The starting design is a minibinder of 83 residues, a small bundle of helices placed against a polyketide cyclase from bacteria. Its second and fourth helices, the loop after the fourth, and the fifth helix supply most of the contact surface.

Target sequence: MSATNHNNAADLILTRVVDVPPALVWTAWTVPKHLEQWYCPRPYGARVVEMDVRPGGAFHCLILDPKGDVMEDIPGCYLEVVDKERLSFTSALTAGYRPVNGSSGFPFLFTAIITFEAVNGGSCRYTVRALHGDEADARKHADMGFHDGWGTALDQLVAYAKAHLAE
Starting design: METPEEQLERLSPRERRLYRRLLRAFRKVNRANTRRSRRKVRRLARRVANHPKVVELVRRIAGAPGFFSRAYAIFQEARAANQ

Modelled complex:
Amino acid sequence: MSATNHNNAADLILTRVVDVPPALVWTAWTVPKHLEQWYCPRPYGARVVEMDVRPGGAFHCLILDPKGDVMEDIPGCYLEVVDKERLSFTSALTAGYRPVNGSSGFPFLFTAIITFEAVNGGSCRYTVRALHGDEADARKHADMGFHDGWGTALDQLVAYAKAHLAE
Amino acid sequence: METPEEQLERLSPRERRLYRRLLRAFRKVNRANTRRSRRKVRRLARRVANHPKVVELVRRIAGAPGFFSRAYAIFQEARAANQ
């Protein structure tokens, strides 16, 4: 018995089937030097301050503008790490599950749950569920371009994985 | 799929100028977050109201997993108020 068919109005979902295997998508997500290459739509960039891929580990990135100057400082914390199957993290916590202190500079906080399912012998069904505090925050995120932005990042991930990880 | 860089290349010269000005305004808000810098973003949001291709490109950037700036929130509020 599962409640997995329940849709929450505070959630946003992106699902794509991509022609790279789950192991490569996982590697692109979990190795800092790889994540930095695809995580932000060009001409923006990312720099990992700390990425300790385990439950309670830091997921801390800087977002860089096209000149390389820091635009945002994104603290975060991993929640679930199930090798090549499931990765979740939140912007509400920092390393050790500590609540973020004061204003994050974001209009909302969210938790991402990402799953990587093998399909069609070499492809991956990639699903992101973004959880928000309420429906209003989900609408802000959707209006901000959640589907467009995460979709663009995924396109960059796939191109990067094919060019640099498929060997 | 079309990359953000390819999408930028398809913009008219006017649209590219507006986009670049908006990015500069975003950086100023993120760096200093002054009343003056916030006002600049609001003015540019009004100017791009008739330029949906610019808005589309901004959404691809602002909605990405690592990009949640204060400047975009101001832009989004101002754009919604102009509709």

On the binder, Arg27 in helix 2 forms a salt bridge with the target's Asp65, and Asn30 sits by the target's Met71. In helix 4, Arg59 pairs with the target's Asp148, while Ile61 rests on Pro41 and Tyr44. The following loop places Pro65 against the target's Tyr39, Trp150 and Ala153, Phe67 against Tyr44, Ile63 and Met71, and Phe68 among Phe106, Phe108, Phe110 and His141. Helix 5 adds Tyr72 and Gln76, near the target's Met144 and Asp143.

The structures and the effects of each substitution are computed, inferred from how a structure prediction model rates the interface; nothing here has been measured. "The parent" is always the best design so far.

## I61E with P65N

Should I61E plus P65N be avoided? In the parent, the binder's Ile61 touches the target's Pro41 and Tyr44, and Pro65 lies against Tyr39, Trp150 and Ala153.

Prediction: Yes, binding drops by a large margin, and the parent is kept. The model finds no trustworthy placement for either new side chain. Glu61 probably puts a charge where a greasy side chain had been in contact, but the two substitutions can't be separated here.

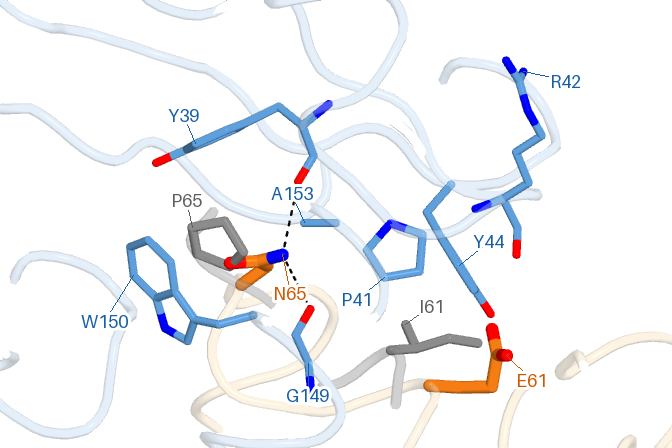
Close-up of I61E and P65N, with old side chains gray, new ones orange and the target's Tyr39, Pro41, Arg42, Tyr44, Gly149, Trp150 and Ala153 blue. Each close-up shows one of several predicted models, with close polar atoms joined by dashes; some don't hold up in repeat predictions, and the text doesn't count them.

## F67Y with S69D

How is the thermodynamic favourability of binding affected by F67Y plus S69D? The parent's Phe67 contacts the target's Tyr44, Ile63 and Met71; its Ser69 sits against the target's Glu72.

Prediction: It goes down, and the variant is dropped. Neither new residue has a reliable modelled position. Tyrosine's added hydroxyl may suit the greasy surroundings of Ile63 and Met71 poorly, though S69D could be equally responsible.

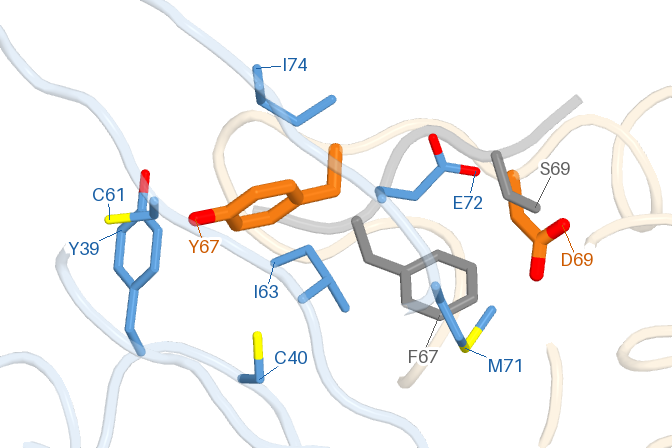
Close-up of F67Y and S69D, with the target's Tyr39, Cys40, Cys61, Ile63, Met71, Glu72 and Ile74.

## P65W with S69N

How does P65W combined with S69N look for binding? The binder's Pro65 again starts out against the target's Tyr39, Trp150 and Ala153, and Ser69 beside Glu72.

Prediction: Poor; binding deteriorates sharply, so the parent stands. The model can't place Trp65 or Asn69 with confidence. Both replacements seen so far at position 65 give up proline's rigid ring, which may matter, but each arrived with a second substitution.

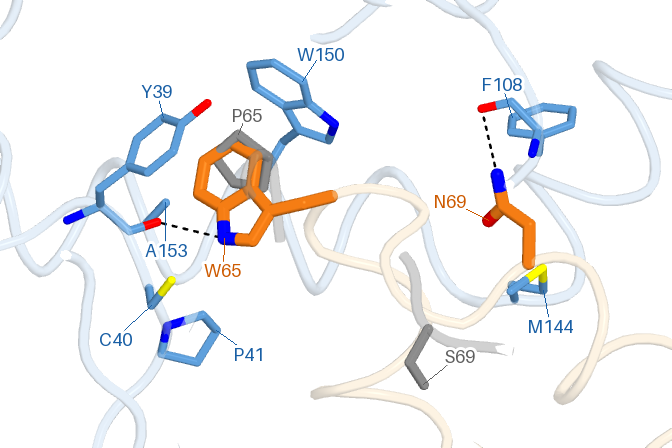
Close-up of P65W and S69N, with the target's Tyr39, Cys40, Pro41, Phe108, Met144, Trp150 and Ala153.

## Y72E with F75Y

I need a binder at least as good as the parent. Does the variant with Y72E and F75Y clear that bar? The parent's Tyr72 contacts the target's Met144, and its side chain hydrogen-bonds to that residue's backbone. Phe75 has no lasting contact with the target.

Prediction: Yes, and surpasses it, so this variant becomes the new parent. Yet Glu72 only grazes Met144, and Tyr75 still has no lasting contact. The contacts don't explain the gain, and nothing shows which substitution brings it.

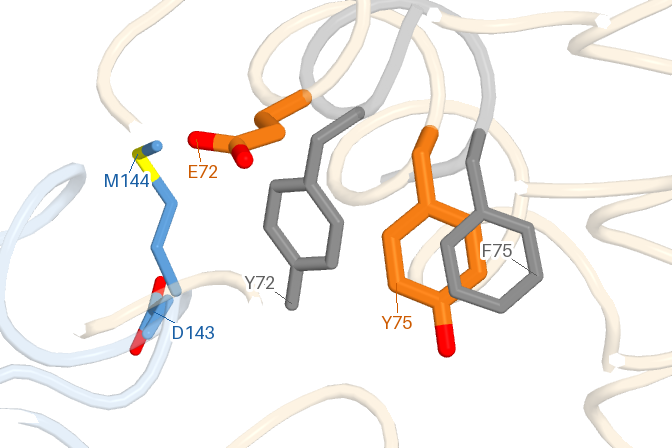
Close-up of Y72E and F75Y, with the target's Asp143 and Met144.

## G63D

Should G63D be avoided? The binder's Gly63, in helix 4, lies lightly along the target's Met144, Gly145, Phe146, Gly149 and Trp150.

Prediction: Yes, binding drops severely, and the parent is retained. Asp63 has no dependable modelled position. With so many target residues close by, there is probably little room for any side chain here.

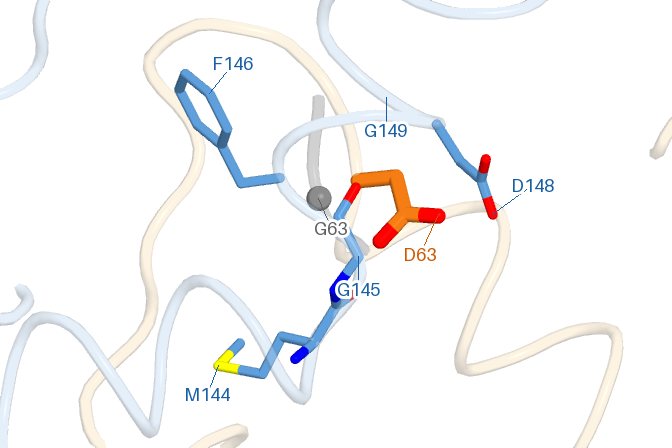
Close-up of G63D, with the target's Met144, Gly145, Phe146, Asp148 and Gly149.

## F67M with E72L

How is the thermodynamic favourability of binding affected by F67M plus E72L? Phe67 contacts the target's Tyr44, Ile63 and Met71, while Glu72 makes only slight contact with Met144.

Prediction: It goes up, by a large margin, and this variant is the new parent. Met67 now touches the target's Cys40, Pro41 and Tyr44, and the binder's Arg27 gains contact with Asp65 and Lys67. Leu72 has no steady contact of its own, while Glu5 and Ala73 lose theirs. Methionine is flexible and greasy, which may suit this surface, but the pair shares the credit.

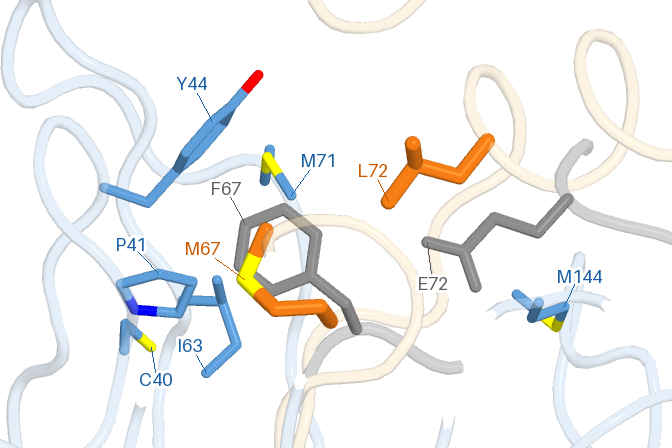
Close-up of F67M and E72L, with the target's Cys40, Pro41, Tyr44, Ile63, Met71 and Met144.

## S69K

How does S69K look for binding? In the current parent, the binder's Ser69 lightly meets the target's Met71 and Glu72.

Prediction: Poor; binding deteriorates, and the parent carries on unchanged. This happens despite new contacts: Lys69 reaches Ile74 and Phe106, and its backbone hydrogen-bonds to Glu72. Elsewhere, Asn30 trades its contact with Met71 for a hydrogen bond to Glu72, and Pro65 loses Ala153. The contact list gives no clear reason for the decline.

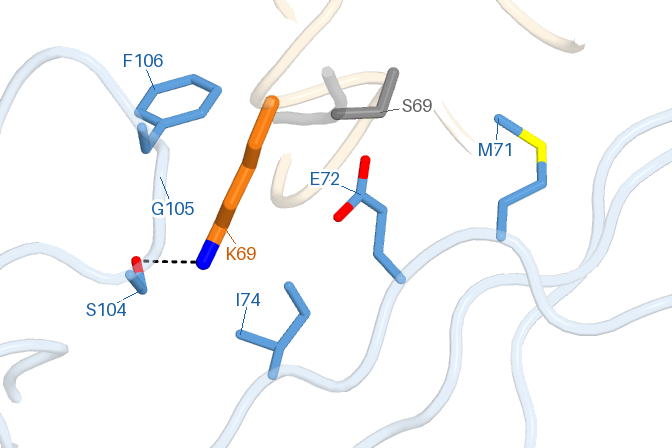
Close-up of S69K, with the target's Met71, Glu72, Ile74, Ser104, Gly105 and Phe106.

## G63F

I need a binder at least as good as the parent. Does the G63F variant clear that bar? Gly63 of the binder shares a backbone-to-backbone hydrogen bond with the target's Met144.

Prediction: No, it falls far short, and the parent remains. Phe63 can't be placed with confidence. Aspartate and phenylalanine differ greatly in chemistry but are both larger than glycine, so a lack of space is the likeliest common cause.

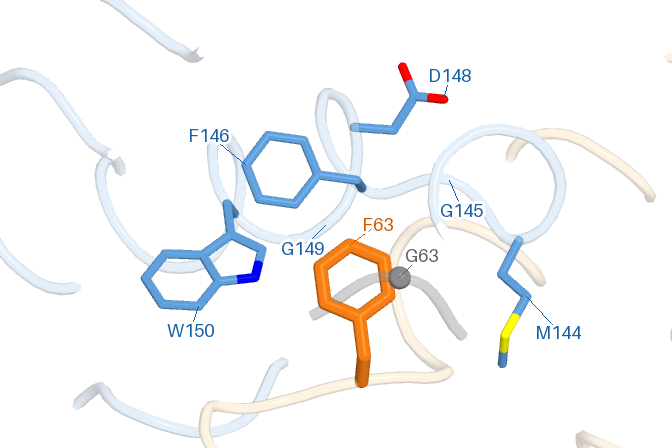
Close-up of G63F, laid onto the earlier design's pose, with the target's Met144, Gly145, Phe146, Asp148, Gly149 and Trp150.

## R59K

Should R59K be avoided? The binder's Arg59 forms a salt bridge with the target's Asp148, and its side chain hydrogen-bonds to the backbone of Ala142 and Asp143.

Prediction: No, it boosts binding, and the variant becomes the new parent. Lys59 stays in contact with the target's Met144, Gly145 and Asp148, but the listed hydrogen bonds and salt bridge are gone. Lysine does keep the positive charge near Asp148; why it should beat arginine is not evident from the contacts.

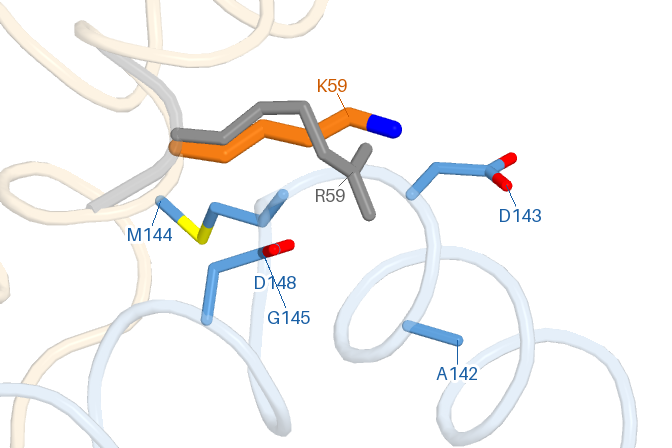
Close-up of R59K, with the target's Ala142, Asp143, Met144, Gly145 and Asp148.

## K59E with R70K

How is the thermodynamic favourability of binding affected by K59E plus R70K? Lys59 now contacts the target's Met144, Gly145 and Asp148, and the binder's Arg70 just reaches Glu72.

Prediction: It goes down steeply, so the parent is kept. The modelled pose shifts, neither new residue holds a steady contact, and Arg27 loses touch with the target's Asp65 and Lys67. A negative charge at 59 would probably be repelled by Asp148, though R70K may contribute.

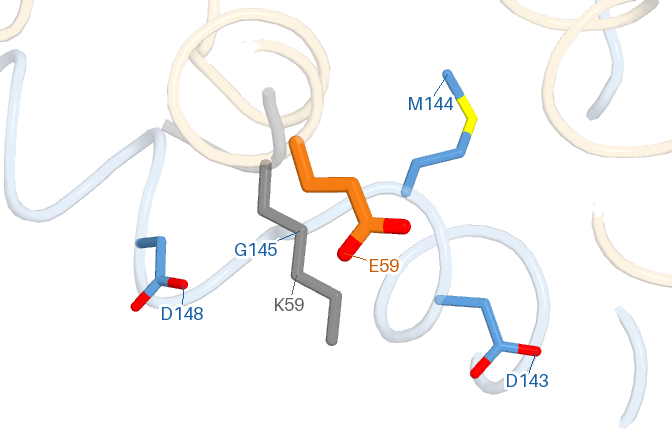
Close-up of K59E, with the target's Asp143, Met144, Gly145 and Asp148.

## L72E

How does L72E look for binding? The binder's Leu72 has no steady contact with the target, and this substitution restores an earlier parent's glutamate on its own.

Prediction: Poor; binding deteriorates, and Leu72 stays. Glu72 does gain contact with the target's Met144, while Arg27 loses Lys67. A charged side chain may simply be a poor neighbour for greasy Met144. Because this is a single substitution, it shows that the model prefers leucine to glutamate here.

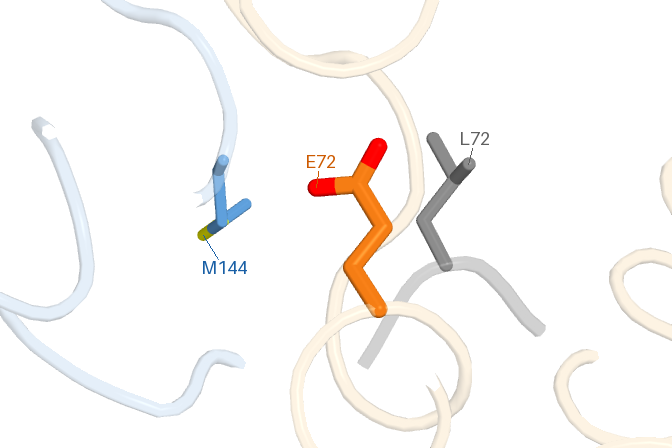
Close-up of L72E, with the target's Met144.

## A62E with F68M

I need a binder at least as good as the parent. Does the variant with A62E and F68M clear that bar? Ala62 scarcely meets the target's Met144, while Phe68 sits among Phe108, Phe110 and His141.

Prediction: No, it falls far short, and the parent stands. Glu62 gains contact with Met144, but Met68 loses His141, and Lys59 and Arg27 lose contacts with Asp148, Asp65 and Lys67. Giving up an aromatic ring amid aromatic residues may cost binding, but A62E is not ruled out as the cause.

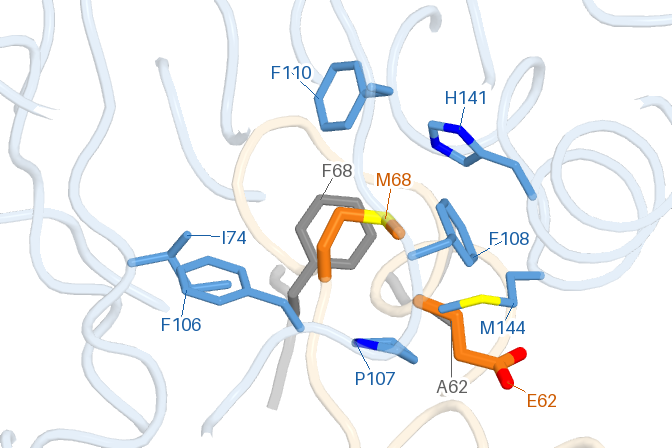
Close-up of A62E and F68M, with the target's Ile74, Phe106, Pro107, Phe108, Phe110, His141 and Met144.

## I61L

Should I61L be avoided? The binder's Ile61 still touches the target's Pro41 and Tyr44.

Prediction: Not necessarily; it's neutral, and the parent keeps its isoleucine. Leu61 meets the same two target residues. The two side chains are similar in size and equally greasy, which fits the unchanged result.

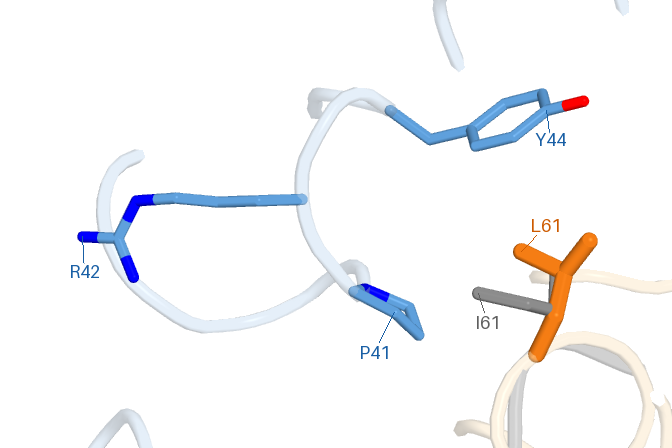
Close-up of I61L, with the target's Pro41, Arg42 and Tyr44.

## R60K with A64R

How is the thermodynamic favourability of binding affected by R60K plus A64R? The binder's Arg60 contacts the target's Asp148 and hydrogen-bonds to Thr152; Ala64 lies on Pro41 and Gly149.

Prediction: It goes down heavily, and the variant is discarded. Arg64 gains hydrogen bonds to Tyr39 and touches Gly149, Trp150 and Ala153, but Lys60 keeps only faint contacts. Arg27 also loses its salt bridges with the target's Asp65 and Asp69, a plausible part of the cost. The two substitutions remain unseparated.

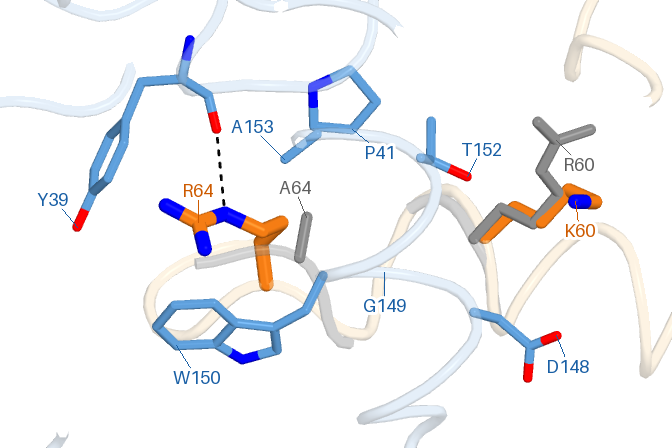
Close-up of R60K and A64R, with the target's Tyr39, Pro41, Asp148, Gly149, Trp150, Thr152 and Ala153.

## R60I

How does R60I look for binding? Here Arg60, with its contact to the target's Asp148 and hydrogen bond to Thr152, is replaced alone.

Prediction: Poor; binding deteriorates, and the parent keeps Arg60. Ile60 still touches Thr152 but loses Asp148. Isoleucine has neither the charge to complement Asp148 nor a polar group to hydrogen-bond with Thr152, a likely reason for the decline.

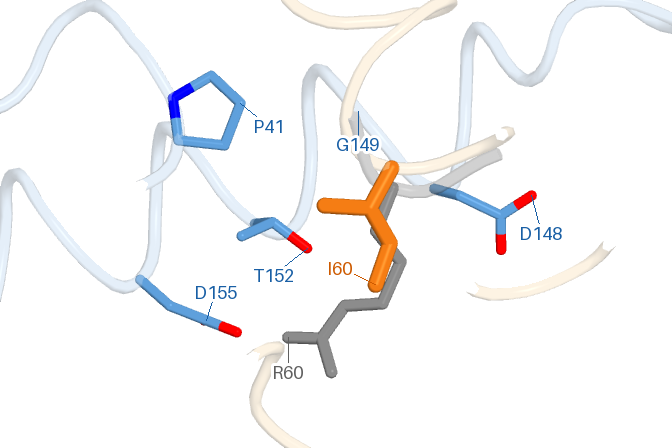
Close-up of R60I, with the target's Pro41, Asp148, Gly149, Thr152 and Asp155.

## The best design

The overall best is the parent that emerged from R59K. It differs from the starting design by R59K, F67M, Y72L and F75Y, and its predicted binding is far better.

Final design: METPEEQLERLSPRERRLYRRLLRAFRKVNRANTRRSRRKVRRLARRVANHPKVVELVKRIAGAPGMFSRALAIYQEARAANQ

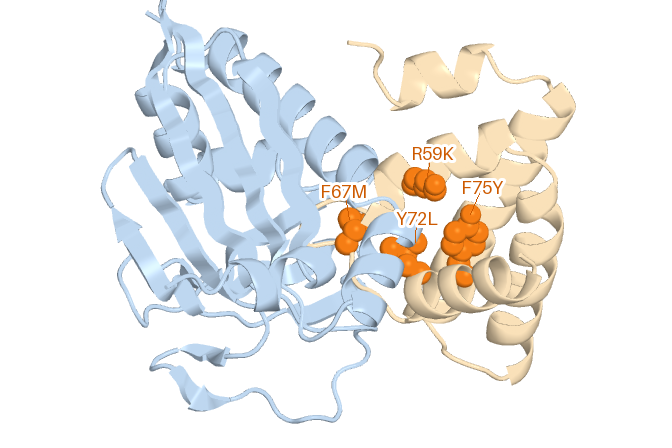
The whole final complex, with the target pale blue, the binder pale orange and the side chains that differ from the start shown as orange spheres.

## What this target wants from a binder

The predictions favor a positive patch facing the target's acidic residues. Position 59 does best with lysine, better than arginine, and glutamate there looks risky, though it was tested only alongside R70K. Arginine at 60 is worth keeping: isoleucine alone weakens predicted binding. Arg27, never varied, sits by Asp65 and Asp69 in the best design.

Between these charges, the surface favors greasy side chains. Position 61 accepts isoleucine or leucine against the target's Pro41 and Tyr44; glutamate came with a large loss, but in a pair. Methionine at 67 belongs to the most improved pair, and leucine at 72 is preferred to glutamate even without steady contact. Phe68, among the target's aromatic residues, is best left alone, as is Pro65, although the evidence for both comes from paired substitutions.

Space matters too. Position 63 should stay glycine, since both larger residues tried there are predicted to be very damaging. Serine is the safest choice at 69, where lysine alone weakens binding and aspartate and asparagine appear only in losing pairs. Finally, S69K and L72E both gain contacts yet are predicted to bind less well, so a new contact is not in itself a reason to accept a substitution.